# Substitutions in an antibody Fv against a methyltransferase PUA domain

Target, the PUA domain of ribosomal RNA large subunit methyltransferase I from Pseudoalteromonas translucida: TSAVYLQAGRDKSLKRKHPWLFSKAIKKIKGKPGLGDTVTIHDSEGKFLATAAYSPHSQIRARVWSFDEKEVIDQHFF

Starting Fv: VH: QVQLQESGPGLVKPSETLSLTCTVSGFSDDDYDGHWVRQAPGKGLEWLGVIYSNGSTDYNTPFTSRLTISVDTSKNQFSLKLSSVTAADTAVYYCARSKKTPIAHWGQGTLVTVSS VL: EIVLTQSPDFQSVTPKEKVTITCRASQSVDQFLHWYQQKPDQSPKLLIKHVKTLQSGIPSRFSGSGSGTDFTLTINSLEAEDAATYYCQQDSENLETFGQGTKLEIK

A model of the two together, with the target as the first chain:
Amino acid sequence: TSAVYLQAGRDKSLKRKHPWLFSKAIKKIKGKPGLGDTVTIHDSEGKFLATAAYSPHSQIRARVWSFDEKEVIDQHFF
Amino acid sequence: QVQLQESGPGLVKPSETLSLTCTVSGFSDDDYDGHWVRQAPGKGLEWLGVIYSNGSTDYNTPFTSRLTISVDTSKNQFSLKLSSVTAADTAVYYCARSKKTPIAHWGQGTLVTVSS
Amino acid sequence: EIVLTQSPDFQSVTPKEKVTITCRASQSVDQFLHWYQQKPDQSPKLLIKHVKTLQSGIPSRFSGSGSGTDFTLTINSLEAEDAATYYCQQDSENLETFGQGTKLEIK
Repeated sequence: TSAVYLQAGRDKSLKRKHPWLFSKAIKKIKGKPGLGDTVTIHDSEGKFLATAAYSPHSQIRARVWSFDEKEVIDQHFF
Repeated sequence: QVQLQESGPGLVKPSETLSLTCTVSGFSDDDYDGHWVRQAPGKGLEWLGVIYSNGSTDYNTPFTSRLTISVDTSKNQFSLKLSSVTAADTAVYYCARSKKTPIAHWGQGTLVTVSS
Repeated sequence: EIVLTQSPDFQSVTPKEKVTITCRASQSVDQFLHWYQQKPDQSPKLLIKHVKTLQSGIPSRFSGSGSGTDFTLTINSLEAEDAATYYCQQDSENLETFGQGTKLEIK
């Protein structure tokens, strides 16, 4: 699962449980996520914020579907 | 707990394709990215590329035309093919895994010699 | 490509002394800088991830510091078992790189 890291100070919307992550808030992406792939979203210090569906060509780059770090999202590697 | 084991021929002729397989055992419930890293005798570590859990790959720039990394999920394996080898490709080849970041689990390495 | 340059290439060190190894990145790698130890005829072993996070089972005499482009691995009181080659590694981009390595020997 790819990881998305936010710019410093751009995590406030997610802390308020707003489900959309805009492309401008993203600092870095670890991995090569495609359309509909699950990603984890982290603050600038690496702390988990949310799990989301990724849209590489949308201004709404990720749409959150869980704020619970312990929810297991299986994407089978084999 | 996670174990990685490289396998494949230890001797490859120049101009042929080097082919290695990494077998992964001792699973956790997390998905991982598979990496290949090599080390020429007496030299440093050289990252070759990665295959992500979604099947996408990234290859180090000098290898983009010669390197293929692939996965066989039914066998818990990922593989390296490096075409058109020369003596400069002689190295110990390691497979490795990362859970997002960084590489944390390494195989024991296998020496591949390119020689006539 | 992000180039990592380590210093020194080689160091002969007396036991119990403090050792400092540096890693300089050609551009910022943020927190995505990691340190590995490789003993002769062994696979590399992760010591420190994300600049300063010490891995389980690694002695506390190892520490990491730095930010952006300049990073340091420190061994506060060198022990004989620490003779090895040390590599920094970055994965701030999808194309990852290692430093050229620093070999430590015991005097």

Antibody residues are marked HC (heavy chain) or LC (light chain), and unmarked residues belong to the target. Numbering is sequential along each chain. All structures and outcomes come from a structural model and remain plausible predictions, untested by experiment.

The site centers on a lysine-rich strand and loop, K27 to K32, and the nearby N-terminal T1. CDR-H2 meets T1, G31, K32 and D37, CDR-H3 reaches T1 and T40, and the light chain covers Y5, K27, K28, K30 and G31. Each design is made from, and compared with, the best so far, called the parent sequence.

## HC T101P

HC T101, in CDR-H3, only grazes Y5 and K30. With proline here, predicted affinity is higher, and the substitution is kept. The pose shifts: proline rests against A3, while HC D33 and the HC K99 backbone engage T1. The rigid ring may hold the loop in a shape suited to these contacts.

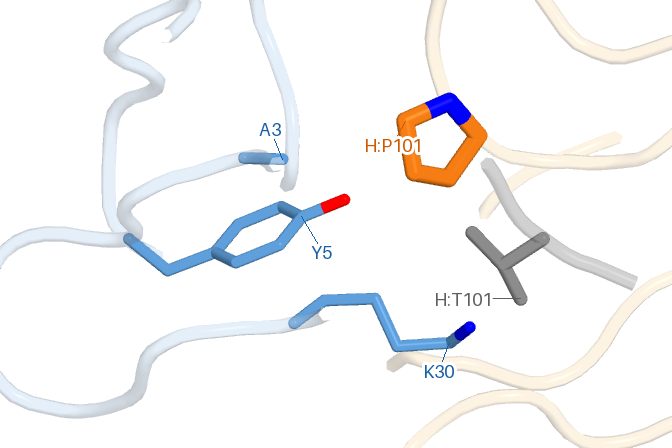
HC T101P is shown with the old side chain in gray, the new one in orange, and target A3, Y5 and K30 in blue. Throughout, dashed lines are the polar contacts of just the one model drawn; the description keeps to bonds found in a majority of the models.

## HC N54G

HC N54, in CDR-H2, hydrogen-bonds to D37 and the K32 backbone. The glycine design ranks far worse and is dropped. It cannot be placed reliably on the target, plausibly because glycine lacks the bridging amide and loosens the loop.

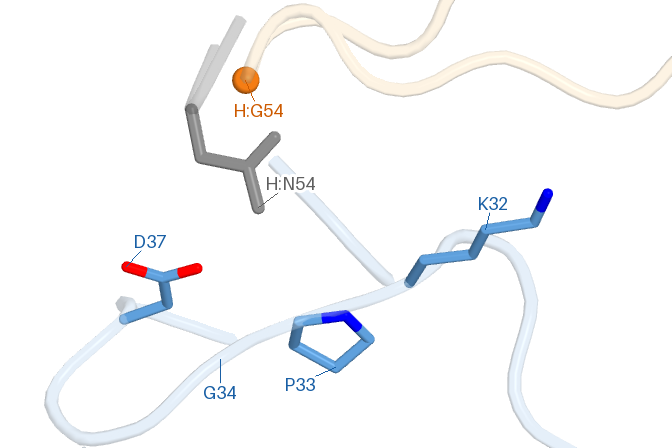
HC N54G is shown with target K32, P33, G34 and D37.

## LC E96Q

In CDR-L3, LC E96 lies against K30 and forms a salt bridge with it. Glutamine is expected to reduce affinity sharply, so glutamate stays. No dependable binding mode emerges. Because the two side chains are similar in size, the lost charge is the likely cause.

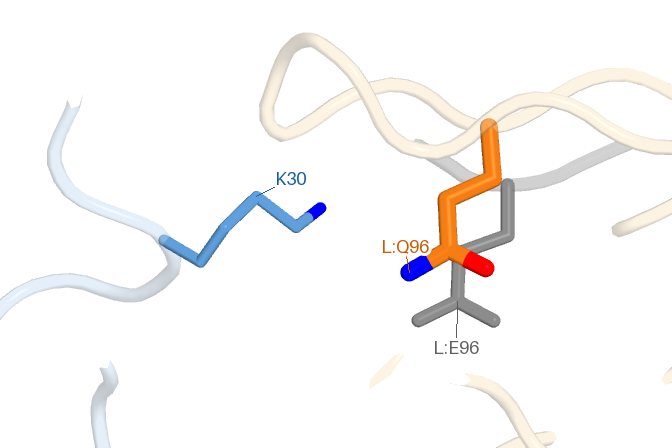
LC E96Q is shown with target K30.

## HC K100Y

In the parent sequence, HC K100 of CDR-H3 lies across T40, H42 and F48 and pairs with the charge of E69. Tyrosine ranks better and is carried forward with HC T101P. It keeps these neighbors and hydrogen-bonds to E69. Its ring probably fits this partly aromatic patch better than a flexible lysine does.

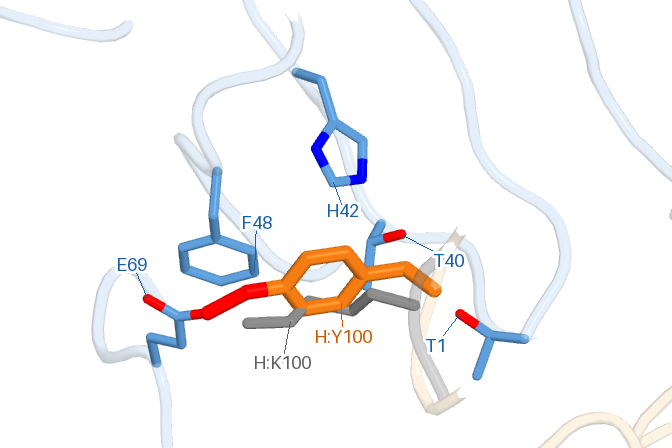
HC K100Y is shown with target T1, T40, H42, F48 and E69.

## LC E93N

LC E93, in CDR-L3, has only marginal contact with K30. Predicted affinity is slightly lower with asparagine, and the parent sequence stands. The contact stays marginal and the heavy chain gains hydrogen bonds elsewhere, so the contacts do not explain the small decline.

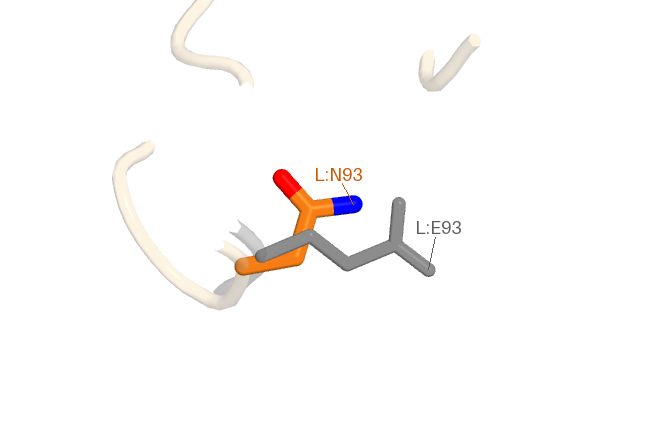
LC E93N is shown, with no target residue near enough to draw.

## HC T57K

HC T57, in CDR-H2, hydrogen-bonds to K32 through its backbone. Lysine ranks about the same and is not adopted. The bond persists, which suggests that the side chain matters little here.

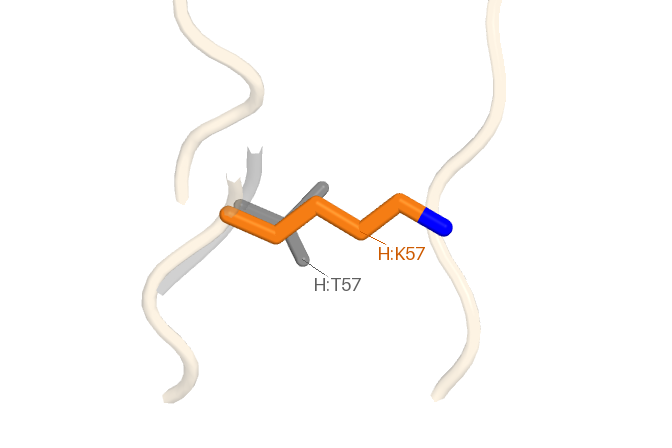
HC T57K is shown without target residues, as none lies close.

## HC D33Q

HC D33, in CDR-H1, sits against T1 and hydrogen-bonds to its backbone. Glutamine leaves predicted affinity essentially unchanged, so aspartate remains. The amide makes the same contacts, implying that a negative charge is not required.

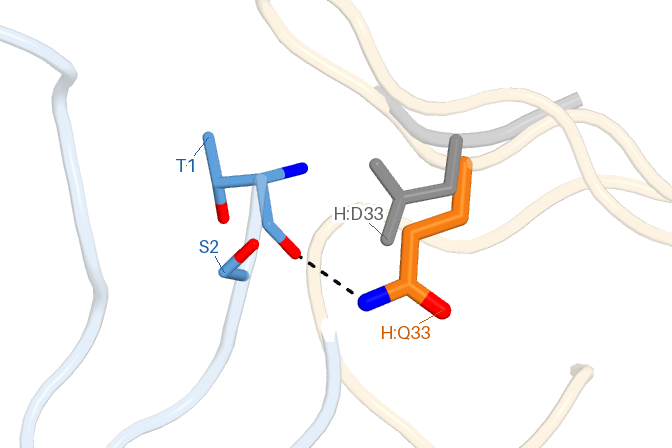
HC D33Q is shown with target T1 and S2.

## HC N54G in the HC K100Y/T101P background

HC N54 still links D37 and the K32 backbone in this parent sequence. With glycine the design ranks worse, and asparagine is retained. This time a pose is obtained, in which glycine merely brushes D37. New CDR-H1 contacts with T1, V72 and D74 apparently fail to make up for the lost hydrogen bonds.

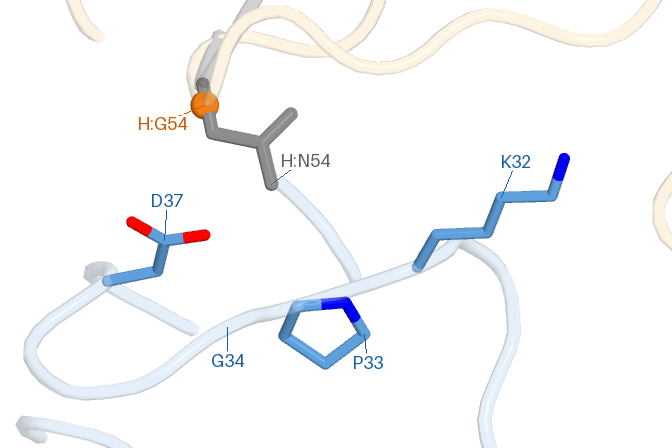
HC N54G is shown beside target K32, P33, G34 and D37.

## LC Q55L

LC Q55, in CDR-L2, has no consistent contact with the target. Leucine is expected to have little effect on affinity and is not kept. It just reaches D74, probably too peripherally to matter, and added heavy-chain contacts with K70, I73 and F78 bring no evident benefit.

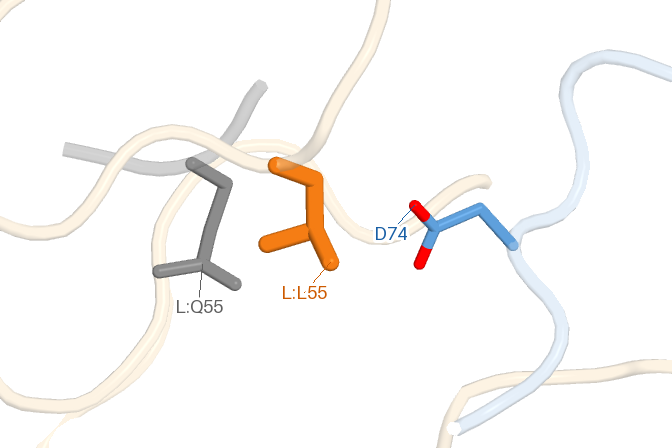
LC Q55L is shown with target D74.

## LC E96Y

Tyrosine replaces LC E96, the salt-bridge partner of K30. Predicted affinity is far lower, and the design is discarded. As with glutamine, the complex cannot be modelled with confidence. Bulk may contribute, but what the two substitutions share is the loss of charge.

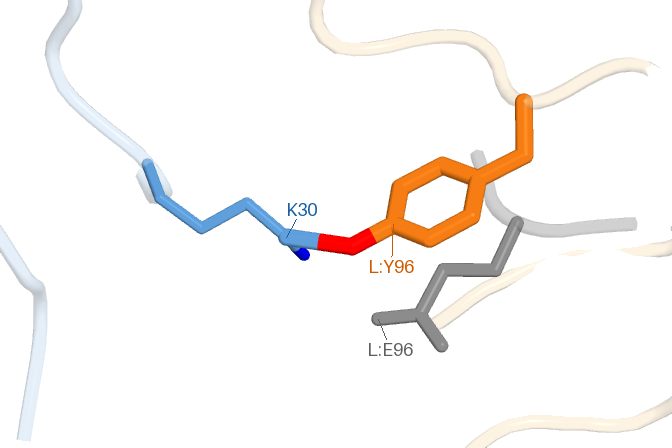
LC E96Y is shown with target K30.

## HC D58Y

HC D58, in CDR-H2, lies alongside K32 in a salt bridge. The tyrosine design ranks far worse, leaving the parent sequence in place. Its pose is too uncertain to interpret, but a large neutral ring would deprive K32 of its counter-charge and might crowd it.

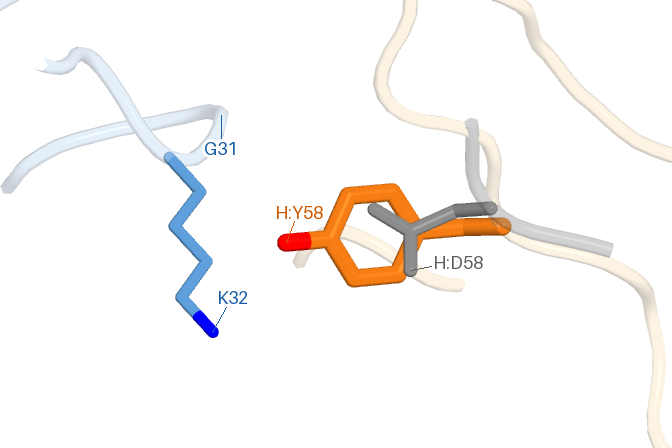
HC D58Y is shown with target G31 and K32.

## HC P101T

HC P101, which now contacts A3 and K30, reverts to threonine. This is expected to reduce affinity greatly, so proline stays. The pose shifts and threonine settles against Y5. HC D33 loses its packing with T1, HC K99 its backbone bond to T1, and HC N54 its bond to D37. These losses support the idea that proline organizes the interface beyond its own contacts.

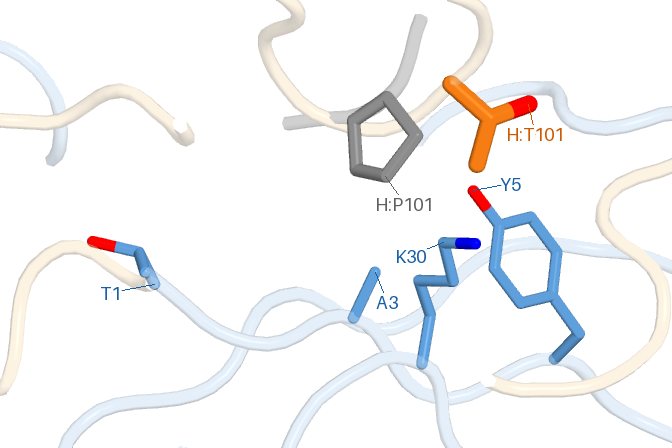
HC P101T is shown with target T1, A3, Y5 and K30.

## LC E93Y

Tyrosine replaces LC E93, at the fringe of K30. The ranking hardly moves, and glutamate is retained. The ring only skims K28 and K30, and new contacts at the heavy chain's N-terminus give no net gain. Taken with the asparagine result, this suggests that the position contributes little.

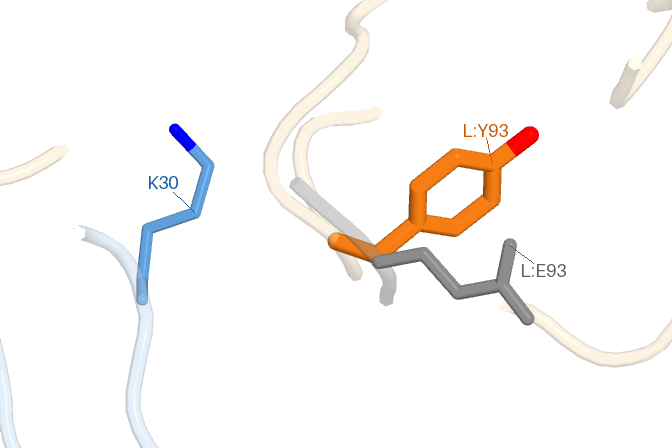
LC E93Y is shown with target K30.

## HC S53I

HC S53, in CDR-H2, makes only faint contact with T1 in the parent sequence. Isoleucine is expected to enhance affinity slightly and is carried forward. It nestles against T1 and Q75, while HC D30 and HC D31 gain hydrogen bonds to the I73 backbone. Better packing may explain the gain, perhaps tempered by HC D31 approaching the like-charged D74.

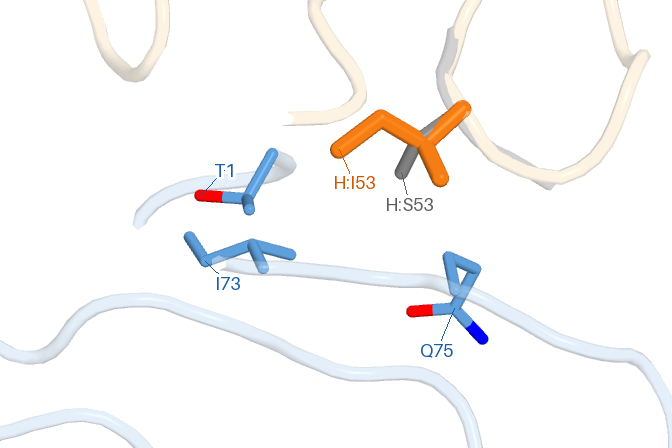
HC S53I is shown with target T1, I73 and Q75.

## HC S56N

HC S56, in CDR-H2, rests against K32. Asparagine ranks worse and is rejected. It keeps that contact and adds a hydrogen bond to the K32 backbone, but CDR-H1 contacts rearrange and HC D30 loses V72 and I73. That cost may outweigh the new bond.

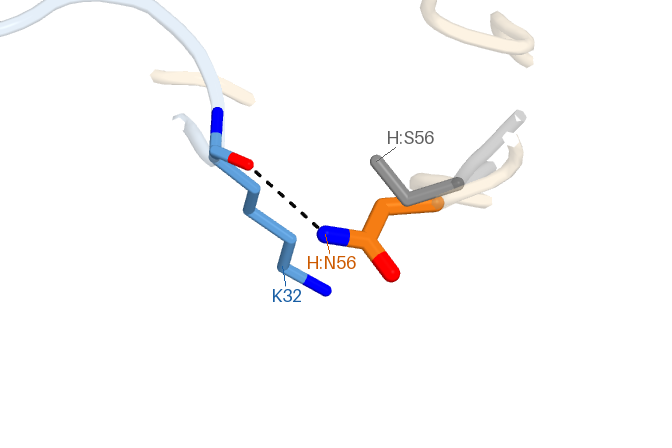
HC S56N is shown with target K32.

## HC I53Y

Tyrosine replaces HC I53, which lies against T1 and Q75. Predicted affinity is lower, so isoleucine remains. Tyrosine finds no lasting contact, and the hydrogen bonds from HC D30 and HC D31 to I73 disappear. The ring is probably too large for a space that isoleucine fills and serine underfills.

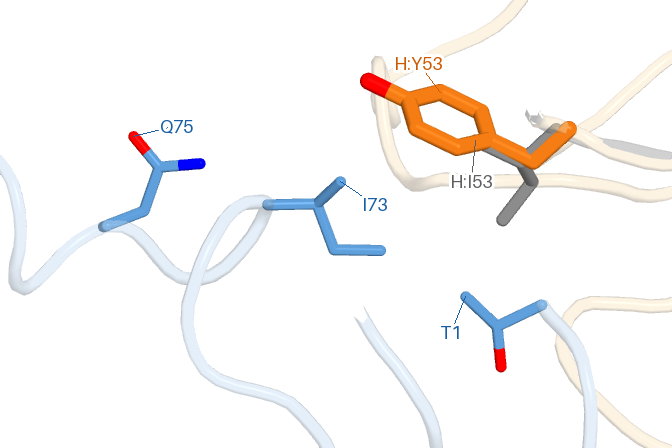
HC I53Y is shown with target T1, I73 and Q75.

## The resulting sequence and the target's preferences

The best design carries HC S53I/K100Y/T101P and ranks far better than the start, although its interface is predicted with only moderate confidence.

Final Fv: VH: QVQLQESGPGLVKPSETLSLTCTVSGFSDDDYDGHWVRQAPGKGLEWLGVIYINGSTDYNTPFTSRLTISVDTSKNQFSLKLSSVTAADTAVYYCARSKYPPIAHWGQGTLVTVSS VL: EIVLTQSPDFQSVTPKEKVTITCRASQSVDQFLHWYQQKPDQSPKLLIKHVKTLQSGIPSRFSGSGSGTDFTLTINSLEAEDAATYYCQQDSENLETFGQGTKLEIK

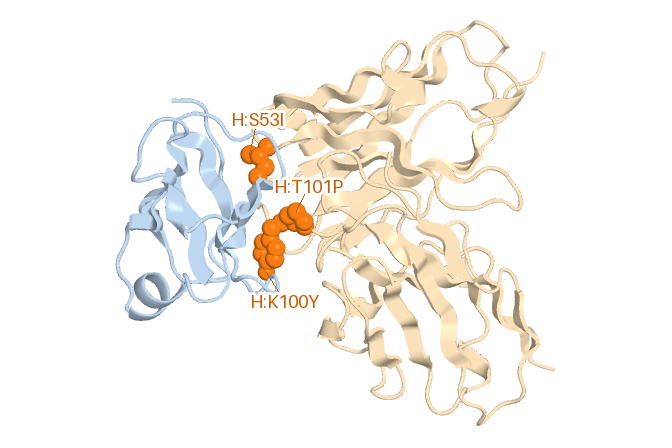
The whole final complex is shown with the target in pale blue, the binder in pale orange, and the HC S53I/K100Y/T101P side chains as orange spheres.

The predictions favor acidic side chains at LC 96 and HC 58, opposite K30 and K32, and asparagine at HC 54 to link D37 with the K32 backbone. In CDR-H3 they favor proline at HC 101, beside A3, and tyrosine at HC 100, over T40, H42 and F48 and within reach of E69. A medium-sized hydrophobic residue, isoleucine, at HC 53 adds a small predicted benefit.

The substitutions tried at HC 33, HC 57, LC 55 and LC 93 matter little. The predictions argue against neutralizing either lysine partner, placing glycine at HC 54 or threonine at HC 101, and enlarging HC 53 to tyrosine or HC 56 to asparagine. Added contacts alone do not reliably signal higher predicted affinity.